A binder at this site on a type IV Mrr restriction endonuclease domain protein, from a Candidatus Bathyarchaeota archaeon, faces a mixed chemical problem. It must cover hydrophobic side chains on strands, helices and loops while satisfying the backbone groups and charges among them. Structures and outcomes here are computed rather than measured, so every verdict on binding is a prediction from a modeled interface.

Target sequence: MEPEVHLIEKYFQEILHCFTMTNVRLKRGKEIDLLAINPMTGEKFHVEARVATSRGFALREKDTYTSQGRPHRRGLDYFAKEKFDHLTVVEKIRELFGSSDYRKVLIVWNTEDNFAHLPQLAKEKYNIEIWGIRHLLREFMKTRITTGSRDDILRTMELVSSILHEEKILKLDRL

The starting design, a 65-residue helical minibinder, is the first template: EKEKEKRKKIYRRYQREINRFLKKNPEGAIEAFKLIIEAFKKNPKKSEDFFKELIKLLKKVKKKS

Here is the predicted structure of the unmutated complex.
């Protein structure tokens, strides 16, 4: 499991209070990154992750290609058609959830327009929500997580959060 | 009210336990996930007894595989 998928899993479990499944295998090597349910609220999620930290790899609407014609970066249209709306994926999720009523979430580091336009386009064109993984990290830093003390990511985030709060408090006291 | 807070604490305790079970049982996770969804649909009261029965049912999923 890649670290970003593990972080997203813990966000849905600890912040959104969901039951989760990760890496759901399908035919022809297709895979769903995460499914989540909160049966107390009725919320259901299909989540795909595309996290790249370099500015050259920000999410775009269209795919990019190398000079040799190979796919370089997948765009929103690819995720919409091949990850979210592919018939095999939709049929599997309907089987698992018993419904087609679920939220489609694509989690990224950044968009090429710094979230200015692409999220609205995704919602209007494909009914896909684009979330920033940095926002999820900020939400983790705001909360005190007491469970999963044996979980490496949760422990690491607790330590980082503690250091950041200490530094902020010191700066506020000097003002 | 206090009753809503009590139900949230019960849910969160067992939600964490069930998520650990799902992660440890990847071969049975799909069937277990369906059982969870169906159980919550049928039961409007989600008491501690409900969660204990749900966990017993989930453990049986591993026997079938």
């Amino acid at each position: 499991m890649e670290p970003e998928v593990h972080l997203i899993e813990k966000y849905f479990q600890e912040i959104l209070h969901c039951f989760t499944m990760t890496n759901v295998r399908l035919k022809r090597g297709k895979e769903i990154d995460l499914l989540a349910i909160n049966p107390m609220t009725g919320e259901k999620f299909h989540v795909e992750a595309r996290v790249a930290t370099s500015r050259g790899f920000a999410l775009r609407e269209k795919d990019t290609y190398t000079s040799q014609g190979r796919p370089h970066r997948r765009g929103l249209d690819y995720f919409a058609k091949e990850k979210f709306d592919h018939l095999t994926v939709v049929e599997k999720i309907r089987e698992l959830f018993g419904s087609s009523d679920y939220r489609k979430v694509l989690i990224v580091w950044n968009t090429e327009d710094n979230f200015a336009h692409l999220p609205q386009l995704a919602k209007e064109k494909y009914n896909i929500e684009i979330w920033g993984i940095r926002h999820l990290l900020r939400e983790f830093m705001k909360t005190r997580i007491t469970t999963g003390s044996r979980d490496d990511i949760l422990r690491t985030m607790e330590l980082v959060s503690s250091i950041l709060h200490e530094e902020k408090i010191l700066k506020l006291d000097r003002l | 009210e206090k009753e809503k807070e009590k139900r949230k604490k019960i849910y969160r305790r067992y939600q964490r336990e069930i998520n650990r079970f799902l992660k440890k049982n990847p071969e049975g996770a799909i069937e277990a996930f369906k059982l969870i969804i169906e159980a919550f649909k049928k039961n409007p009261k989600k008491s501690e007894d409900f969660f204990k029965e749900l966990i017993k049912l989930l453990k049986k999923v591993k026997k079938k595989s």

Each candidate is built on and compared with the template, the best design up to that point.

## Candidate 1: E38R

This substitution reverses the charge of binder Glu38, a helix 2 residue with no stable target contact. The candidate is predicted to bind worse. Arg38 finds no steady partner either, so the contacts do not explain the loss.

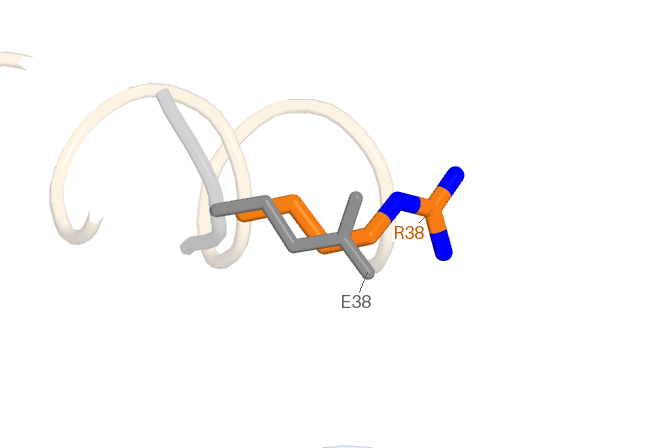
E38R, with the old side chain gray and the new one orange; target residues, blue in these close-ups, are too distant to appear here. Throughout, dashed lines are the polar contacts of just the one model drawn; the description keeps to bonds found in a majority of the models.

## Candidate 2: F40W

Binder Phe40, on helix 2, rests against target Phe19 and Pro39, and F40W enlarges its ring system. The substitution is predicted to be strongly deleterious. No reliable bound arrangement emerges, perhaps because the indole is too bulky for the space a phenyl ring fills.

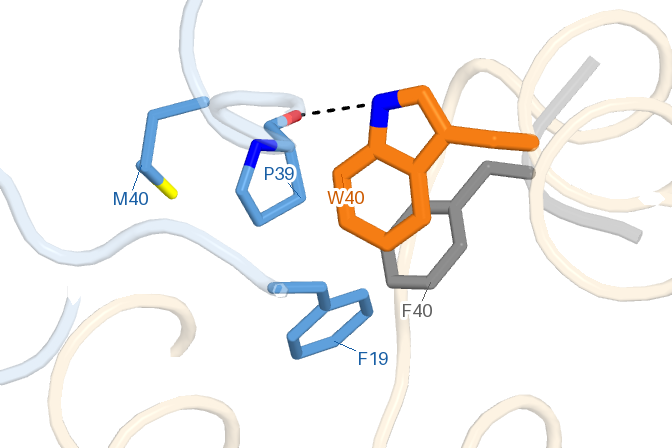
F40W beside target Phe19, Pro39 and Met40.

## Candidate 3: N19T

Threonine replaces binder Asn19 on helix 1, which touches target Gln13 and Phe19 and hydrogen-bonds to the backbone of target Cys18 and Thr20. This candidate comes out far behind in the prediction, and its placement is uncertain. An amide can donate and accept hydrogen bonds along a strand edge, and the shorter, branched threonine probably cannot reach the same partners.

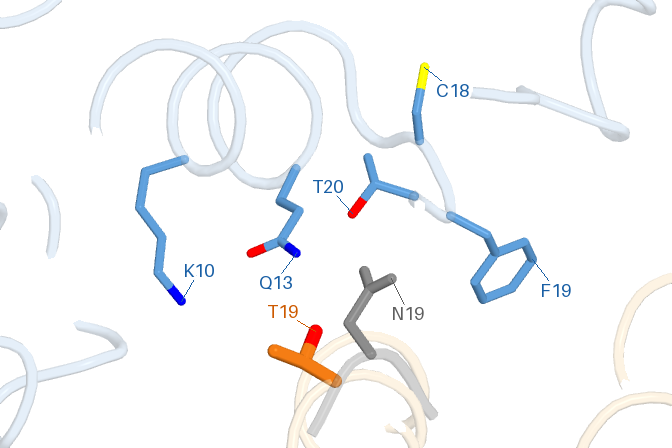
N19T laid onto the template's pose, with target Lys10, Gln13, Cys18, Phe19 and Thr20.

## Candidate 4: A29F

Binder Ala29, on helix 2, only grazes target Met21, and A29F puts a large ring in its place. The result is a much poorer predicted binder. The model cannot dock it convincingly, which suggests that the light contact does not signal room to fill.

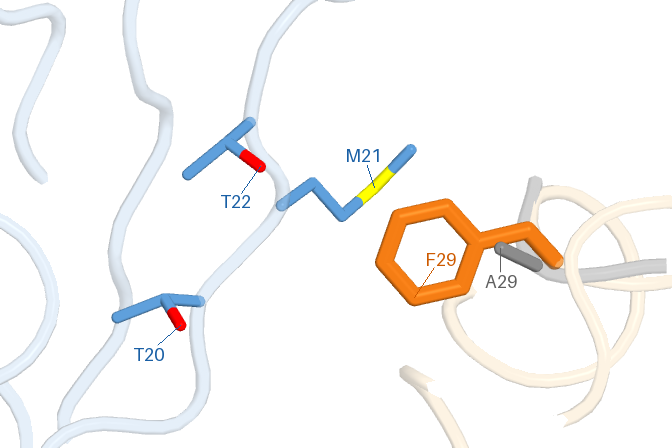
A29F near target Thr20, Met21 and Thr22.

## Candidate 5: Y11F+K46F

Binder Tyr11, on helix 1, hydrogen-bonds to the backbone of target His17 and lies against target His17, Phe19 and Met40. Binder Lys46, in a loop, also touches that methionine. Changing both to phenylalanine is predicted to impair binding.

Phe11 keeps target His17 and Met40 and gains Pro39, but loses Phe19 and the hydrogen bond. Phe46 still touches target Met40. Binder Arg12 loses its contact with target His17, and binder Gln15 its packing against target Cys18. The missing hydroxyl is a plausible cause, though the two substitutions are not separated.

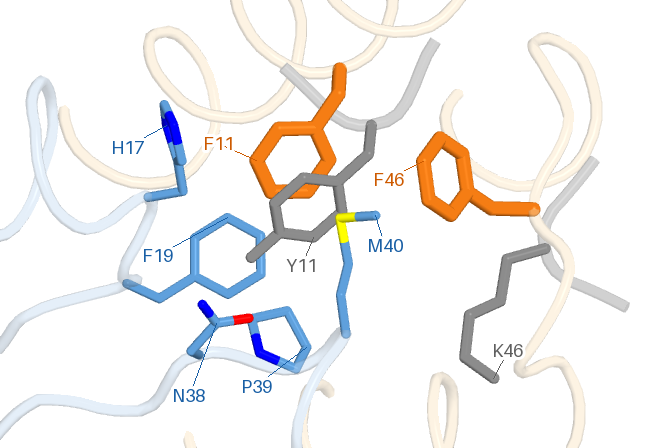
Y11F+K46F with target His17, Phe19, Asn38, Pro39 and Met40.

## Candidate 6: F40M

A flexible methionine replaces binder Phe40, the ring against target Phe19 and Pro39. The candidate comes out behind in the prediction.

The new side chain touches target Ile37 and Pro39 but leaves Phe19, and binder Tyr11 loses its hold on target His17 and Phe19. New contacts, including binder Leu54 with target Phe19 and binder Gln15 with the target His17 backbone, apparently do not compensate. Taken with F40W, this suggests that the position needs the shape of a phenyl ring as well as hydrophobicity.

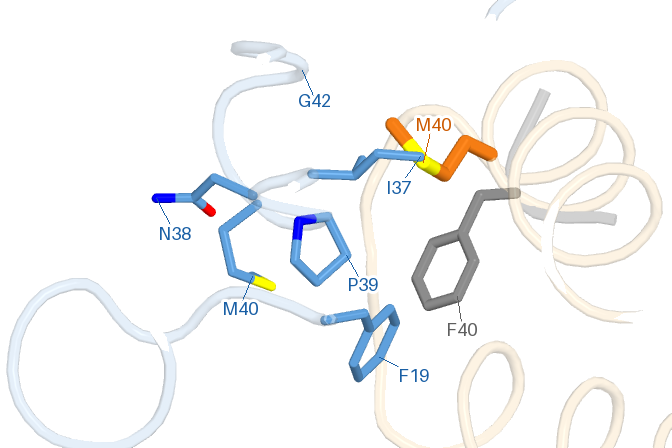
F40M among target Phe19, Ile37, Asn38, Pro39, Met40 and Gly42.

## Candidate 7: I30D

Binder Ile30, on helix 2, sits against target Met21 and Leu96, and I30D swaps it for a short acid. The substitution is predicted to be beneficial.

Asp30 gives up target Met21, keeps Leu96 and forms a salt bridge with target Lys92. The position probably lies at the rim of the hydrophobic patch, where pairing with a charge is worth more than extra nonpolar contact. This candidate becomes the template.

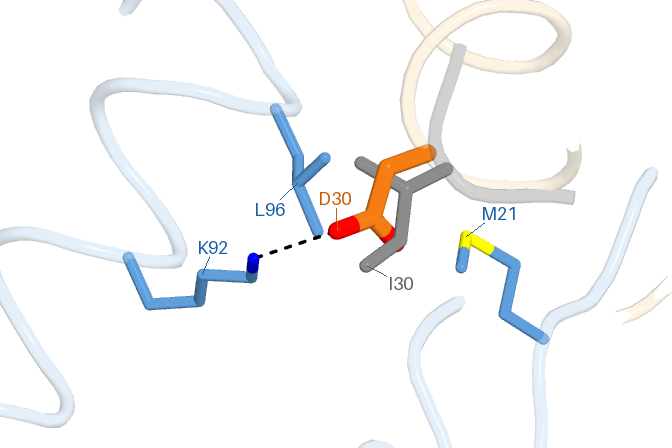
I30D with target Met21, Lys92 and Leu96.

## Candidate 8: Q15R+K46Q

Binder Gln15, on helix 1, hydrogen-bonds to the backbone of target Gln13 and Cys18 and lies along target His17, Cys18 and Phe19. Binder Lys46 touches target Met40 from its loop. Together, Q15R+K46Q are predicted to improve binding.

Arg15 retains the packing and the bond to target Gln13, loses the bond to Cys18, and adds a salt bridge with target Glu14. Binder Arg12 lets go of target Glu14 and His17, while Gln46 stays on target Met40. Arginine's long stem and charged tip seem to suit this spot, but neither substitution is tested alone. Both join I30D in the template.

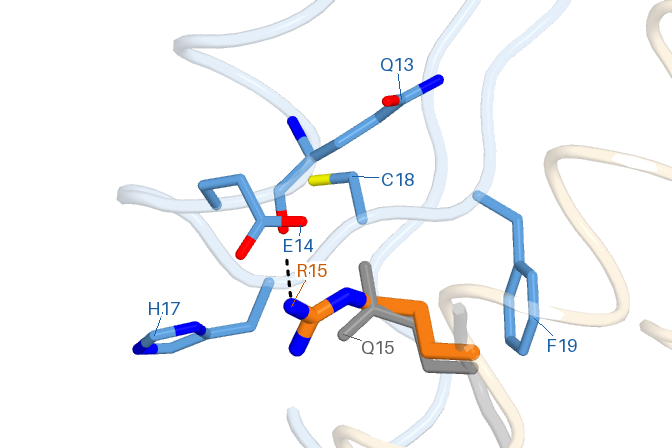
Q15R with target Gln13, Glu14, His17, Cys18 and Phe19.

## Candidate 9: F51Y

F51Y adds a hydroxyl to binder Phe51, a helix 3 residue without a lasting target contact. The candidate is a poorer predicted binder.

Tyr51 just brushes target Phe19. Binder Tyr11 gains target Pro39, and binder Gln46 loses target Met40. The hydroxyl may disturb nonpolar packing nearby, although these small shifts leave the cause unclear.

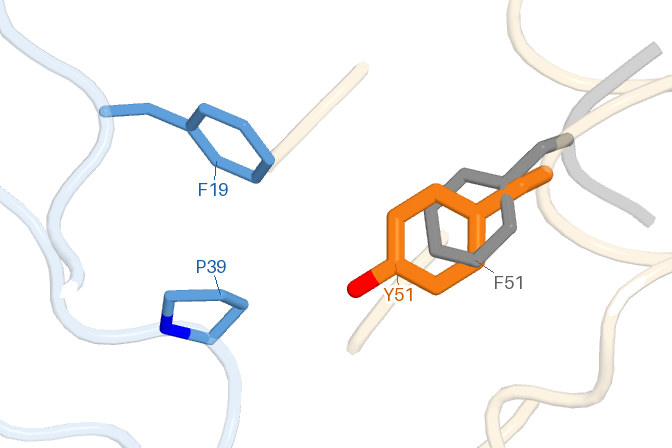
F51Y near target Phe19 and Pro39.

## Candidate 10: K45G+S47A

These substitutions trim binder Lys45 and Ser47, loop residues that make no consistent contact with the target. The pair is predicted to impair binding severely.

Gly45 skims target Pro39 and Met40, and Ala47 settles against that methionine. Binder Phe40 picks up target Thr41 and Gly42, and binder Phe50 reaches target Phe19, but binder Tyr11 loses its hydrogen bond and its packing with target His17 and Phe19. An altered loop may shift the binder at the expense of that anchor.

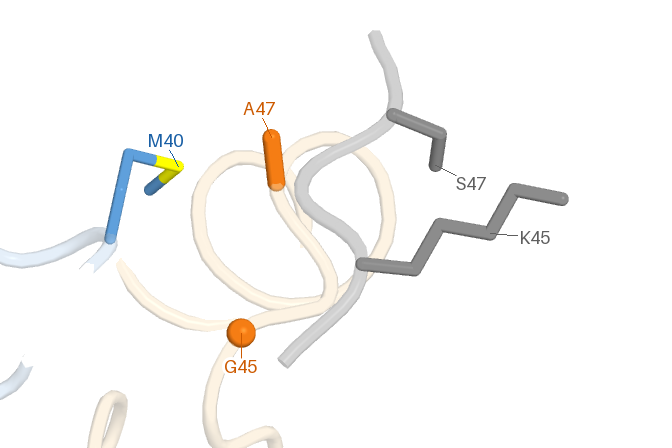
K45G+S47A, with the old binder laid onto the new pose, beside target Met40.

## Candidate 11: I37L+K45G

Binder Ile37, on helix 2, meets target Ile37 and Phe97, whereas binder Lys45 has no steady partner. Replacing them with leucine and glycine is predicted to be neutral.

Leu37 makes the same contacts and Gly45 stays clear of the target, so this patch seems to accept either aliphatic isomer. The template is unchanged.

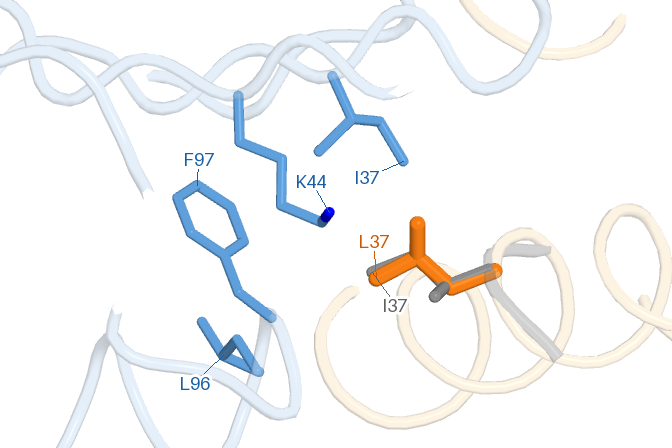
I37L with target Ile37, Lys44, Leu96 and Phe97.

## Candidate 12: L22I+S47A

Binder Leu22, on helix 1, makes only glancing contact with target Thr20, and binder Ser47 has no regular target contact. With isoleucine and alanine in their places, the design is predicted to bind far worse.

No trustworthy complex is obtained. Branching close to the backbone could strain helix 1, but S47A is shared with candidate 10, so L22I need not be responsible.

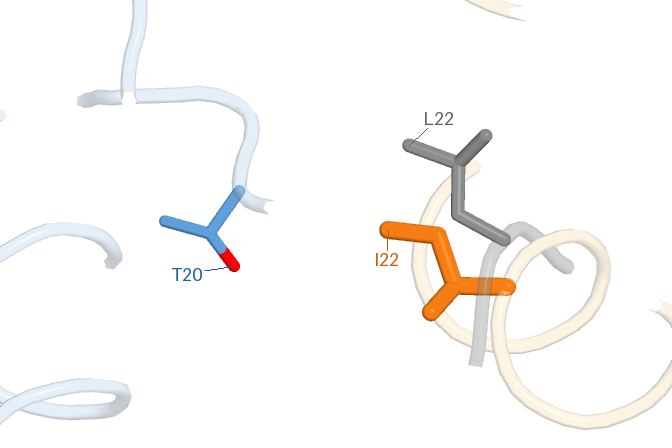
L22I laid onto the template's pose, next to target Thr20.

## Candidate 13: K45G

Here the only substitution is glycine for binder Lys45, the loop residue with no persistent target contact. Predicted binding is essentially unchanged, and the template stays. Gly45 also remains off the target. The lysine appears dispensable, which points to S47A as the likelier problem in candidate 10.

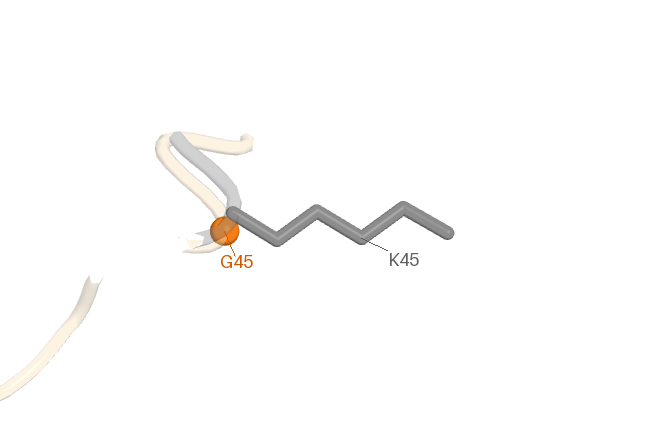
K45G, with no target residue near enough to draw.

## Candidate 14: F40M

F40M is now applied to the updated template, where binder Phe40 touches target Phe19, Pro39 and Met40. It comes out far behind in the prediction.

The methionine again lies on target Ile37 and Pro39, and binder Tyr11 again loses target His17 and Phe19. Added contacts, such as binder Phe51 with target Phe19, do not rescue it. The repetition suggests that the phenyl ring helps keep Tyr11 seated.

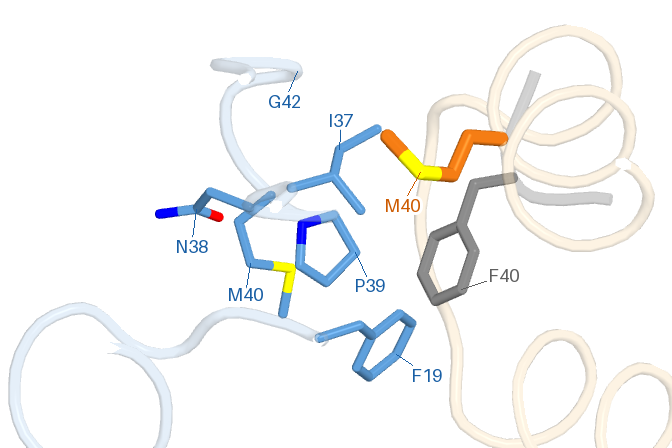
F40M in the updated template, with target Phe19, Ile37, Asn38, Pro39, Met40 and Gly42.

## Candidate 15: S47A

On its own, S47A removes just the hydroxyl of binder Ser47, which forms no stable contact with the target. The substitution is predicted to be highly deleterious.

The binder no longer has a well-defined placement, so this change could account for candidates 10 and 12. Target contacts offer no explanation. Serine often caps helices or steadies turns, and it may do so here.

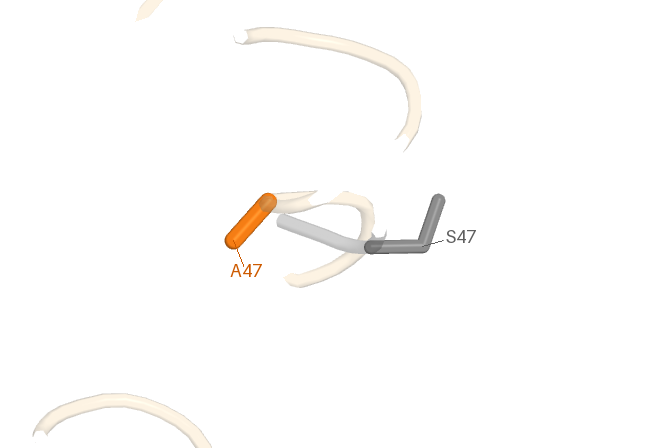
S47A, with no target residue within drawing range.

## Candidate 16: Y11E+L22I

Glutamate replaces binder Tyr11, which bonds to the target His17 backbone and covers target His17, Phe19 and Met40. Isoleucine replaces binder Leu22, in light contact with target Thr20. The candidate is a far poorer predicted binder.

Its position on the target is unresolved. Glutamate lacks both the ring and the hydroxyl donor, a likely liability, but the share due to L22I is unknown.

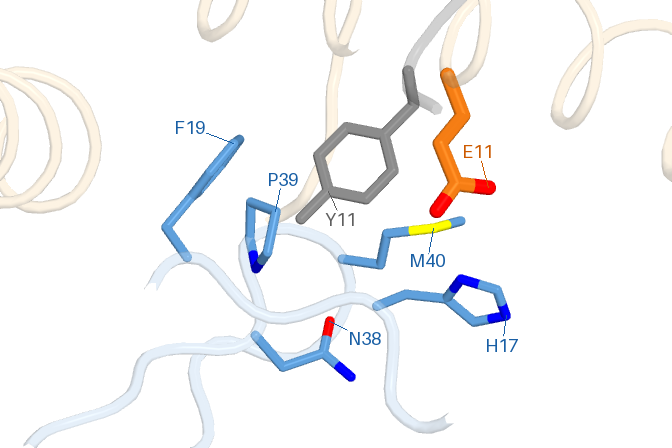
Y11E with target His17, Phe19, Asn38, Pro39 and Met40.

## What the target favors

The best design is candidate 8, carrying Q15R+I30D+K46Q. It is predicted to bind far better than the starting design, with a confidently modeled interface.

Final sequence: EKEKEKRKKIYRRYRREINRFLKKNPEGADEAFKLIIEAFKKNPKQSEDFFKELIKLLKKVKKKS

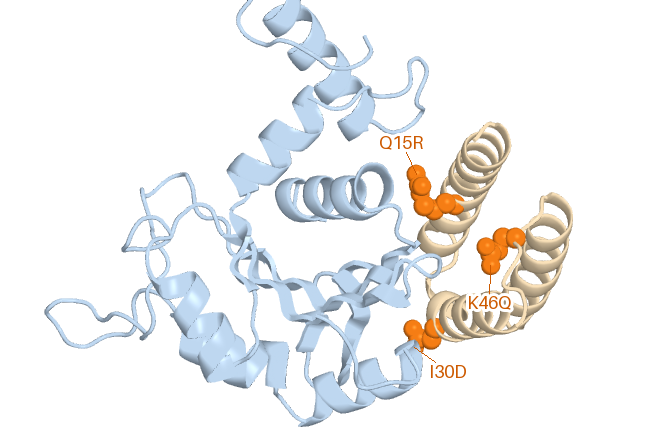
The final complex, with the target pale blue, the binder pale orange and side chains that differ from the start as orange spheres.

The predictions favor a hydrophobic center around target Phe19, Met21, Ile37 and Phe97, covered by binder Ile18, Phe33, Ile36, Ile37 and Phe40. Binder position 40 does best with phenylalanine, while position 37 appears to accept leucine too. Binder Tyr11, Arg15 and Asn19 supply hydrogen bonds to the exposed target backbone, so these positions seem to need polar groups with the right reach.

At the rim, the models favor complementary charges: binder Asp30 with target Lys92, binder Arg15 and Arg16 with target Glu14, binder Lys23 with target Glu9, and binder Lys34 with target Glu95. Of these pairings, only the gain from Asp30 is isolated.

The predictions argue against large rings at binder position 29, tryptophan or methionine at 40, and threonine at 19. They also favor keeping binder Ser47, Glu38 and Phe51, which matter despite having no steady contact with the target.